# Design review: an antibody Fv against FliW

The target was flagellar assembly factor FliW from *Carboxydothermus hydrogenoformans*.

Target sequence: MFILRLFSPAFGEIEADESQIFSFPEGLPGFSHLKKFLLIRHRDNSPFFFLIAIDEPEIYFILIEPSRLLADYHVELSCEQQGLLHLSEETPVLSLNIVRIPPEAKEMIINLKAPVVFNLQEKIARQIILDADYPVRYPIPLSKVKEKADAGTK

Starting Fv, numbered sequentially along each chain: VH: QVQLVQPGAEVKKPGTSVKLSCKASGGTFSNYAMHWVRQAPGQGLEWIGEIIPIYGTANYNQKFQGRATLTVDKSTSTAYMELSSLRSEDTAVYYCAREEYYYGSGSYYGMDVWGQGTLLTVSS VL: DIVMTQSPDSLAMSLGERVTLNCKASQSVDSYVSWYQQKPGQSPKLLIYDASNRATGVPDRFSGSGSATDFTLTISSVQAEDVADYHCQQYYSTPWTFGQGTKLEIK

Here is the predicted structure of the unmutated complex.
Amino acid sequence: MFILRLFSPAFGEIEADESQIFSFPEGLPGFSHLKKFLLIRHRDNSPFFFLIAIDEPEIYFILIEPSRLLADYHVELSCEQQGLLHLSEETPVLSLNIVRIPPEAKEMIINLKAPVVFNLQEKIARQIILDADYPVRYPIPLSKVKEKADAGTK
Amino acid sequence: QVQLVQPGAEVKKPGTSVKLSCKASGGTFSNYAMHWVRQAPGQGLEWIGEIIPIYGTANYNQKFQGRATLTVDKSTSTAYMELSSLRSEDTAVYYCAREEYYYGSGSYYGMDVWGQGTLLTVSS
Amino acid sequence: DIVMTQSPDSLAMSLGERVTLNCKASQSVDSYVSWYQQKPGQSPKLLIYDASNRATGVPDRFSGSGSATDFTLTISSVQAEDVADYHCQQYYSTPWTFGQGTKLEIK
């Protein structure tokens, strides 16, 4: 395993191995030049993750795993989208949604329209725009999270 | 550096339609939500709707649903708002305004760049 | 629709005085409130977002506070160029709505 060291203004010094690095062949909207991201779970049993740009680590996204909070939210990928992510029925997949948590906010805003989908085997990921009519701006109380959000996520 | 350029004025008769333009310069068009806001003479600001080019979707204030249509032309970086079945009460300054689409660091929220507005006058 | 109600409707202040403008939402909007300055004949300019964050280029004399339903814009020492209408706006729930505005004048 290779140990990666990088400095992020928001997170300080970070040590990670290659299993936490994902390739984004098309980057993210507004950041198409950023092709590699570090995915870190906030802590054990937390629904929150951080997605940190390796080449510009001041740029990061807060992601949430929606399955614990939104029972009716389903990520349905088209055959084309599955092909772009190299997915088969056996491929382990993680689907996370970008959230906005302003300072002092009691509710977060989730982008349910466009999850970030990770191929955990090949370490590639993409933001996928769903066909279903999900909102881009969905408010949800932070109190619905069984574990408190990290106070340093601003 | 980002600027939103709108024509200064339009005059229309009741019952007709108008298509107002808003051309973005000095930045990428696809990274923003484009909002339309109007202000009748001596009145407050009223949100008409937004269009988010990346998702190809528009969201409308239900007051304008069925009369307002928001579109974008990505090749010219121009947003459009079409308003049909015009009435004298539609006389107002119509602004376009951008909102930077957010991420976890470095972005801020709100309509941070506004066009100078188009005065639409609807009179017989 | 969430109604944003501003007070006072207008006020006149002397240079250097502290100004407090209030905005009340008809239901909780959390911290999802922005403030705009609109000088006569001009388009609005973003001052404050997320209730308390100053937009880029906004002077330090402007500050915002509040949460849930009650919000305040403060100008610590009013300057001549602050003559304007001030609007609060919620972006918690569509349709997005603005307060009716507060007109600030200098004596």
């Amino acid at each position: 395993m290779f140990i990666l060291r990088l400095f992020s203004p928001a997170f300080g010094e970070i040590e990670a191995d290659e299993s936490q690095i994902f390739s984004f062949p098309e980057g993210l909207p507004g950041f198409s030049h950023l092709k590699k991201f570090l995915l870190i779970r906030h802590r054990d049993n937390s629904p929150f993750f951080f997605l940190i740009a390796i080449d510009e680590p001041e740029i990061y996204f807060i992601l949430i795993e929606p399955s614990r909070l939104l029972a009716d939210y389903h990520v349905e990928l088209s055959c084309e989208q599955q092909g772009l992510l190299h997915l088969s029925e056996e491929t382990p997949v993680l689907s996370l949604n970008i959230v906005r948590i302003p300072p002092e906010a009691k509710e977060m805003i989730i982008n349910l329209k466009a999850p970030v989908v990770f191929n955990l085997q090949e370490k590639i990921a993409r933001q996928i725009i769903l066909d279903a009519d999900y909102p881009v701006r969905y408010p949800i109380p932070l109190s619905k999270v069984k574990e408190k959000a990290d106070a340093g996520t601003k | 550096q980002v600027q939103l350029v709108q024509p200064g004025a339009e005059v229309k008769k009741p019952g007709t339609s108008v298509k107002l333009s808003c051309k973005a310069s000095g930045g990428t068009f696809s990274n923003y939500a484009m909002h339309w806001v109007r202000q009748a003479p001596g009145q407050g600001l009223e949100w008409i709707g937004e269009i988010i080019p990346i998702y190809g979707t528009a969201n409308y204030n239900q007051k304008f649903q069925g009369r307002a249509t928001l579109t974008v032309d990505k090749s010219t970086s121009t947003a459009y708002m079409e308003l049909s079945s015009l009435r004298s009460e539609d006389t107002a300054v119509y602004y376009c305004a951008r909102e930077e689409y957010y991420y976890g660091s470095g972005s801020y929220y709100g309509m941070d760049v506004w066009g100078q507005g188009t005065l639409l006058t609807v009179s017989s | 629709d969430i109604v944003m109600t501003q007070s006072p409707d207008s006020l006149a202040m002397s240079l250097g005085e502290r100004v407090t403008l209030n905005c009340k939402a008809s239901q909780s909007v959390d911290s999802y409130v922005s403030w705009y300055q609109q000088k006569p004949g001009q388009s609005p300019k973003l001052l404050i977002y997320d209730a308390s964050n100053r937009a880029t280029g906004v002077p330090d004399r402007f500050s915002g506070s509040g949460s849930a339903t009650d919000f305040t814009l403060t100008i610590s020492s009013v300057q001549a160029e602050d003559v304007a209408d001030y609007h609060c706006q919620q972006y918690y729930s569509t349709p997005w709505t603005f307060g009716q505005g507060t007109k600030l004048e200098i004596k």

All structures and effects on binding described here were computed, not measured.

## Heavy-chain Y55F/N59D/N61A

Heavy-chain Y55, in CDR-H2, hydrogen-bonded to target N111 and lay against A114, I129 and V136. Heavy-chain N59 and framework N61 made no lasting contact. The variant scored level with the starting design, which remained the baseline. F55 kept the hydrophobic contacts without the hydrogen bond, suggesting that the ring mattered more than its hydroxyl.

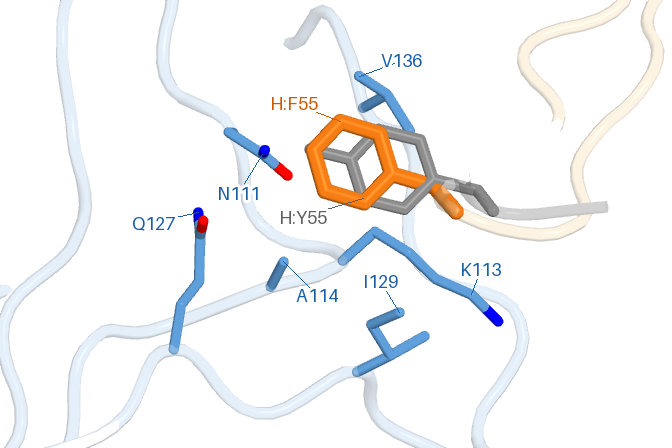
Heavy-chain Y55F, with the old side chain gray, the new one orange and target residues including N111, I129 and V136 blue. In every panel, a dashed line is a polar contact in that particular model; the text goes by what most predictions agree on, which may be fewer bonds.

## Heavy-chain A33D/Y109W, light-chain Y91W

Heavy-chain A33 grazed target R137, heavy-chain Y109 rested on target R100, and light-chain Y91 only just reached R100. Together, the changes were predicted to diminish binding and were dropped. D33 formed a salt bridge with R137, and both tryptophans also contacted that arginine. Heavy-chain E50 and E99 already paired with it, so further acid and bulk may have crowded a satisfied site.

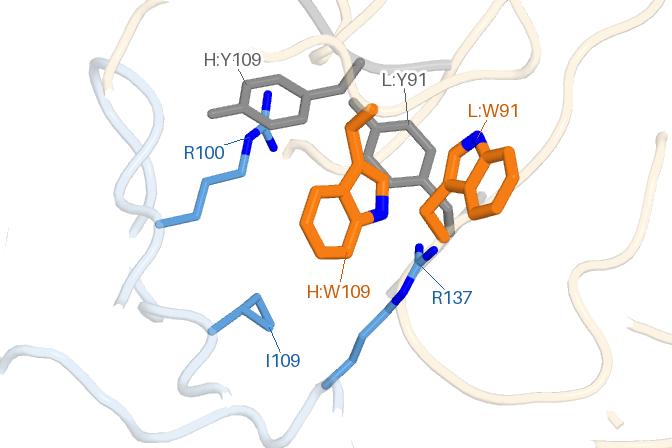
Heavy-chain Y109W and light-chain Y91W with target R100, I109 and R137.

## Heavy-chain Y55W/N61A, light-chain V33L

This variant enlarged heavy-chain Y55, beside target N111 and the hydrophobic patch, and changed two residues without steady contacts. It scored below the baseline. W55 reached target P29 and Q127 but lost the N111 hydrogen bond. The larger ring may have fitted poorly despite touching more surface.

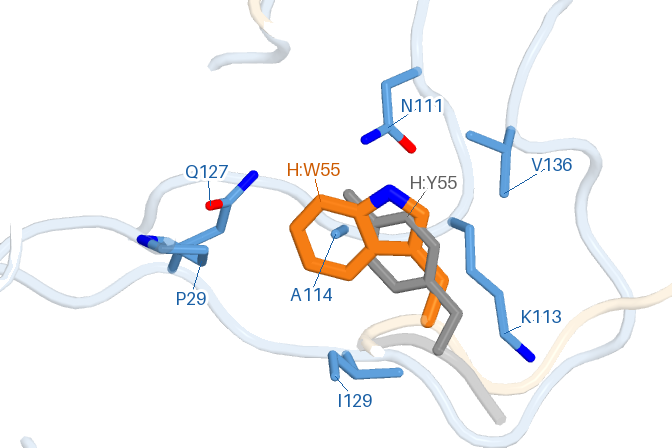
Heavy-chain Y55W with target residues including P29, N111 and Q127.

## Heavy-chain Y55F/N61A, light-chain V33L

Here phenylalanine replaced heavy-chain Y55 on the same patch, with the same two accompanying changes. Predicted binding was essentially unchanged, and the baseline stood. F55 again covered target A114, I129 and V136. Only this position differed from the preceding variant, and both lacked the hydrogen bond, so tryptophan's size or shape was the likely liability.

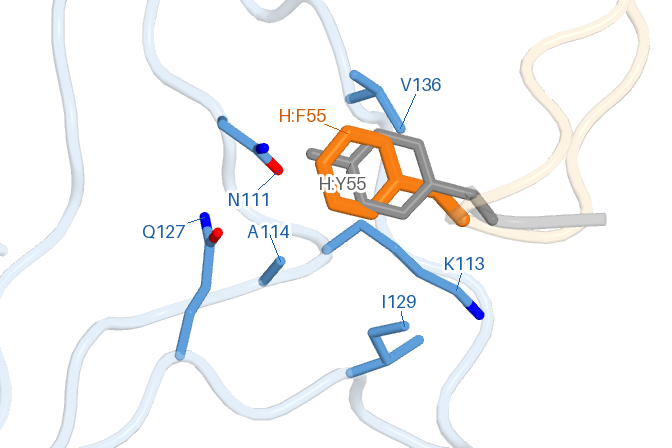
Heavy-chain Y55F with target residues including A114, I129 and V136.

## Heavy-chain N31D/Y103W, light-chain S93R/T94Y

Heavy-chain N31 hydrogen-bonded to the backbone of target G30, and Y103 in CDR-H3 leaned on target F31. Light-chain S93 and T94, in CDR-L3, had no stable partners. The combination was predicted to boost binding and became the baseline.

The Fv shifted on the target. Heavy-chain D31 kept the backbone bond, while W103 settled against target I98, V99, R100, I109, I110, N111 and R137. Light-chain R93 formed a salt bridge with target E107 and touched P139, and light-chain Y94 brushed R137. Burial of strand surface and the new charge pair were both plausible contributors, but neither was isolated.

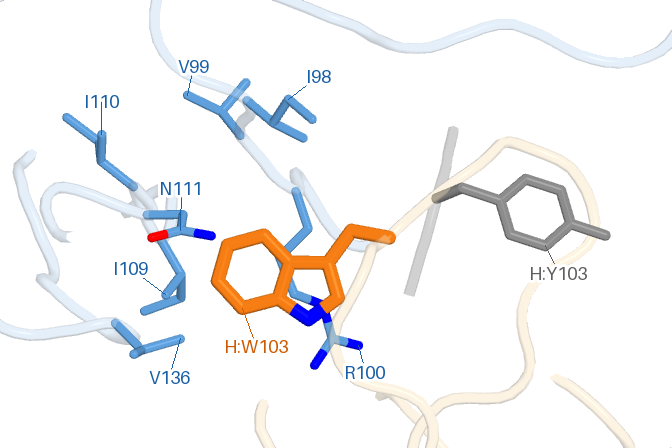
Heavy-chain Y103W with target residues including I98, R100 and I109.

## Heavy-chain W103Y, light-chain S31R

Heavy-chain W103 lay across the target's strands, while light-chain S31, in CDR-L1, skimmed the target loop from P102 to A105. This variant scored about the same as the baseline and was not kept. Y103 returned to target F31, and R31 gained a salt bridge with target E104 and a bond to the P103 backbone. Heavy-chain Y102 moved onto target I98, R100 and I109, perhaps compensating for the missing tryptophan.

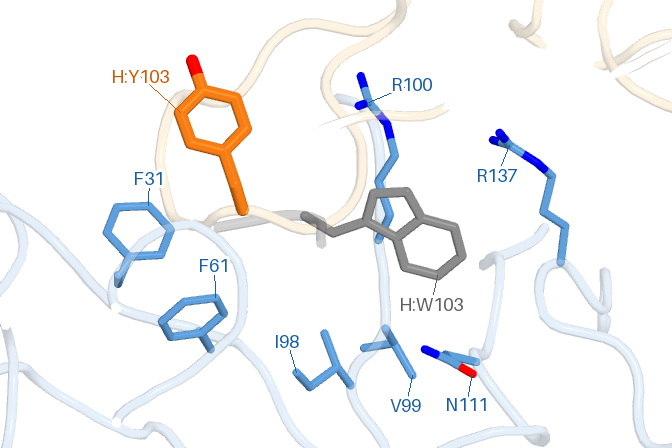
Heavy-chain W103Y with target residues including F31, I98 and R100.

## Heavy-chain E100D/W103Y, light-chain S31R

The same changes at the strands and loop were joined by shortening heavy-chain E100, which had no steady contact. Again predicted binding hardly moved, leaving the baseline in place. Light-chain R31 repeated its contacts, but heavy-chain Y103 now lay on target R100 and hydrogen-bonded to R137. CDR-H3 appeared to have several comparable arrangements.

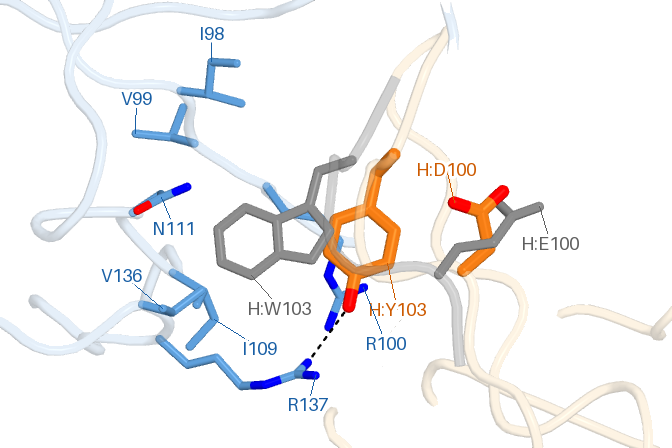
Heavy-chain E100D/W103Y with target residues including R100, I109 and R137.

## Heavy-chain Y101M/G106K/Y109W

Within CDR-H3, Y101 made only glancing contact with target P29, G106 had no regular partner, and Y109 rested on target R100. The variant scored above the baseline, and all three changes were carried forward. M101 lay against target R137, K106 reached target E58, and W109 stayed on R100. Flexible methionine may have fitted along the arginine, and lysine brought positive charge near an acid, though their separate effects were unknown.

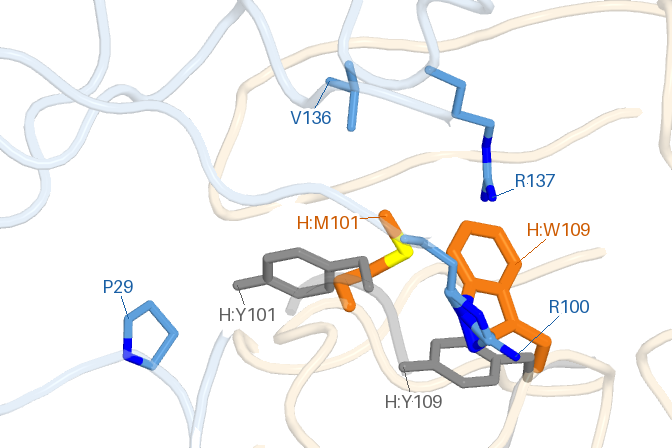
Heavy-chain Y101M/Y109W with target P29, R100, V136 and R137.

## Heavy-chain Y102H, light-chain R93K

Heavy-chain Y102 covered target P29, G30 and F31, while light-chain R93 paired with target E107 and touched P139. The changes made no appreciable difference to predicted binding and were set aside. H102 retained only F31, and K93 lost steady contact altogether. Either the E107 salt bridge was dispensable or other adjustments offset its loss.

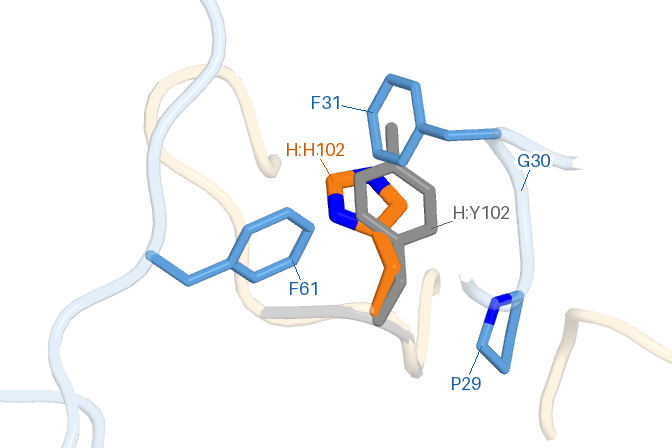
Heavy-chain Y102H with target P29, G30, F31 and F61.

## Light-chain S31R

In this baseline, light-chain S31 hydrogen-bonded to the backbone of target P103. Arginine scored on a par with serine, which stayed. R31 preserved the bond and added contact with target E104 and A105, suggesting that more coverage of this loop offered little.

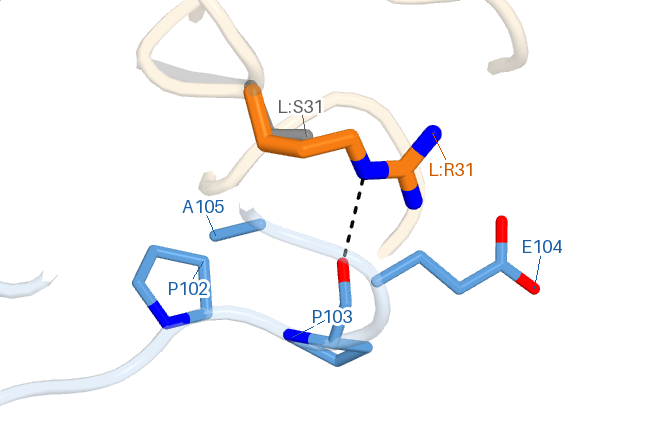
Light-chain S31R with target P102, P103, E104 and A105.

## Heavy-chain E50Q, light-chain S31F

Heavy-chain E50, in CDR-H2, formed a salt bridge with target R137, and light-chain S31 bonded to the target P103 backbone. This pair of changes was predicted to diminish binding sharply and was discarded. Neutral Q50 scarcely reached R137. F31 of the light chain lay on target E104 and A105 without the hydrogen bond, and light-chain R93 lost its salt bridge. Removing a countercharge from the closely surrounded R137 was a likely cause, although the phenylalanine could have shared the blame.

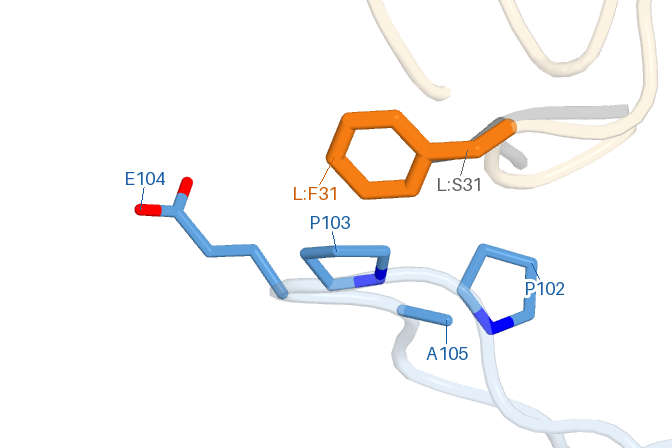
Light-chain S31F with the target loop from P102 to A105.

## Heavy-chain W109Y

This change restored tyrosine where heavy-chain W109 rested on target R100. Predicted binding held steady, and the baseline kept W109. Y109 made the same contact, so either ring seemed sufficient. The gain from heavy-chain Y101M/G106K/Y109W therefore probably came from one or both of the other changes.

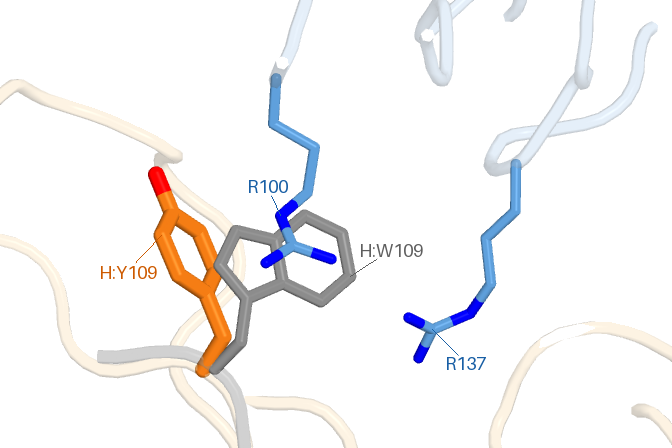
Heavy-chain W109Y with target R100 and R137.

## Heavy-chain M34I/Y102H

Heavy-chain M34, in CDR-H1, had no lasting target contact, while Y102 spanned target P29 to F31. The variant scored slightly above the baseline and replaced it. H102 touched only F31, and heavy-chain K106 gained contact with target I59. Both features had also appeared in the neutral variant containing Y102H, so the contacts did not explain the small gain. I34 may have acted indirectly, through packing within the Fv.

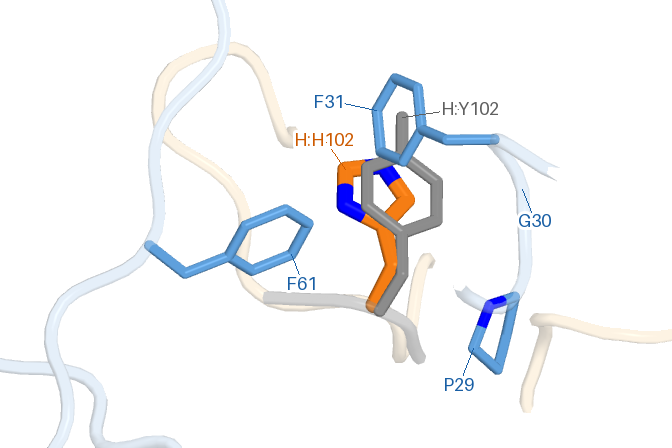
Heavy-chain Y102H beside target P29, G30, F31 and F61.

## Heavy-chain D31M/W109Y

Heavy-chain D31 now sat against target P29 and G30, and W109 against target R100. The variant scored much like the baseline and was not adopted. M31 kept only P29, while Y109 stayed on R100, suggesting that heavy-chain position 31 did not require an acid.

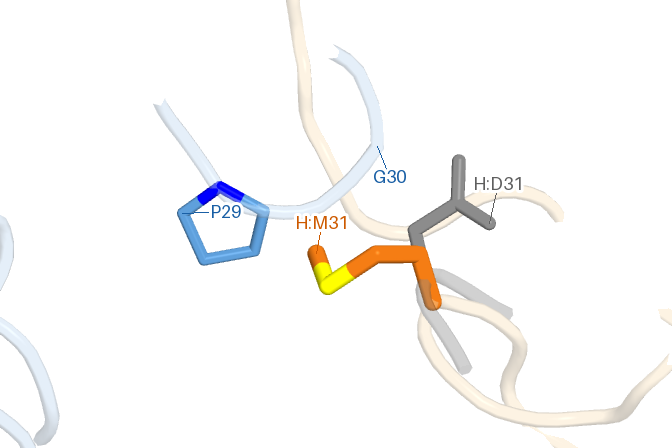
Heavy-chain D31M with target P29 and G30.

## The accumulated changes

The best design carried heavy-chain N31D/M34I/Y101M/Y102H/Y103W/G106K/Y109W and light-chain S93R/T94Y. It scored far above the starting Fv, and its interface was predicted with confidence.

Final sequence: VH: QVQLVQPGAEVKKPGTSVKLSCKASGGTFSDYAIHWVRQAPGQGLEWIGEIIPIYGTANYNQKFQGRATLTVDKSTSTAYMELSSLRSEDTAVYYCAREEMHWGSKSYWGMDVWGQGTLLTVSS VL: DIVMTQSPDSLAMSLGERVTLNCKASQSVDSYVSWYQQKPGQSPKLLIYDASNRATGVPDRFSGSGSATDFTLTISSVQAEDVADYHCQQYYRYPWTFGQGTKLEIK

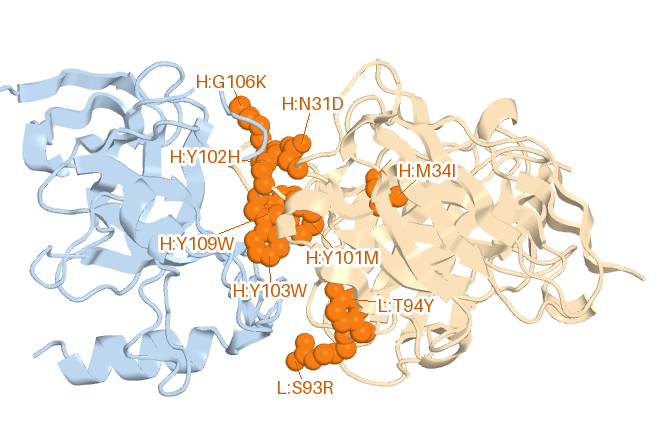
The final complex, with FliW pale blue, the Fv pale orange and side chains that differ from the start as orange spheres.

The predictions favored a binder that met target R137 and R100 with acids and surrounding hydrophobic side chains. Heavy-chain E50 and E99 paired with R137, flanked by heavy-chain M101 and W103 and light-chain Y94 and W96. Light-chain D50 paired with R100, which accepted either tyrosine or tryptophan at heavy-chain 109.

They also favored tyrosine or phenylalanine at heavy-chain 55, over target A114, I129 and V136, and a CDR-H3 aromatic on the strands around target R100. Heavy-chain K106 near target E58 and light-chain R93 near target E107 belonged to improved combinations, though neither was tested alone. Heavy-chain S105 and light-chain D30 and Y32 bonded to the target backbone but were never varied.

The predictions argued against tryptophan at heavy-chain 55, against neutralizing heavy-chain E50 alongside light-chain S31F, and against adding heavy-chain D33 and light-chain W91 together around R137. Extra contacts alone did not reliably boost predicted binding.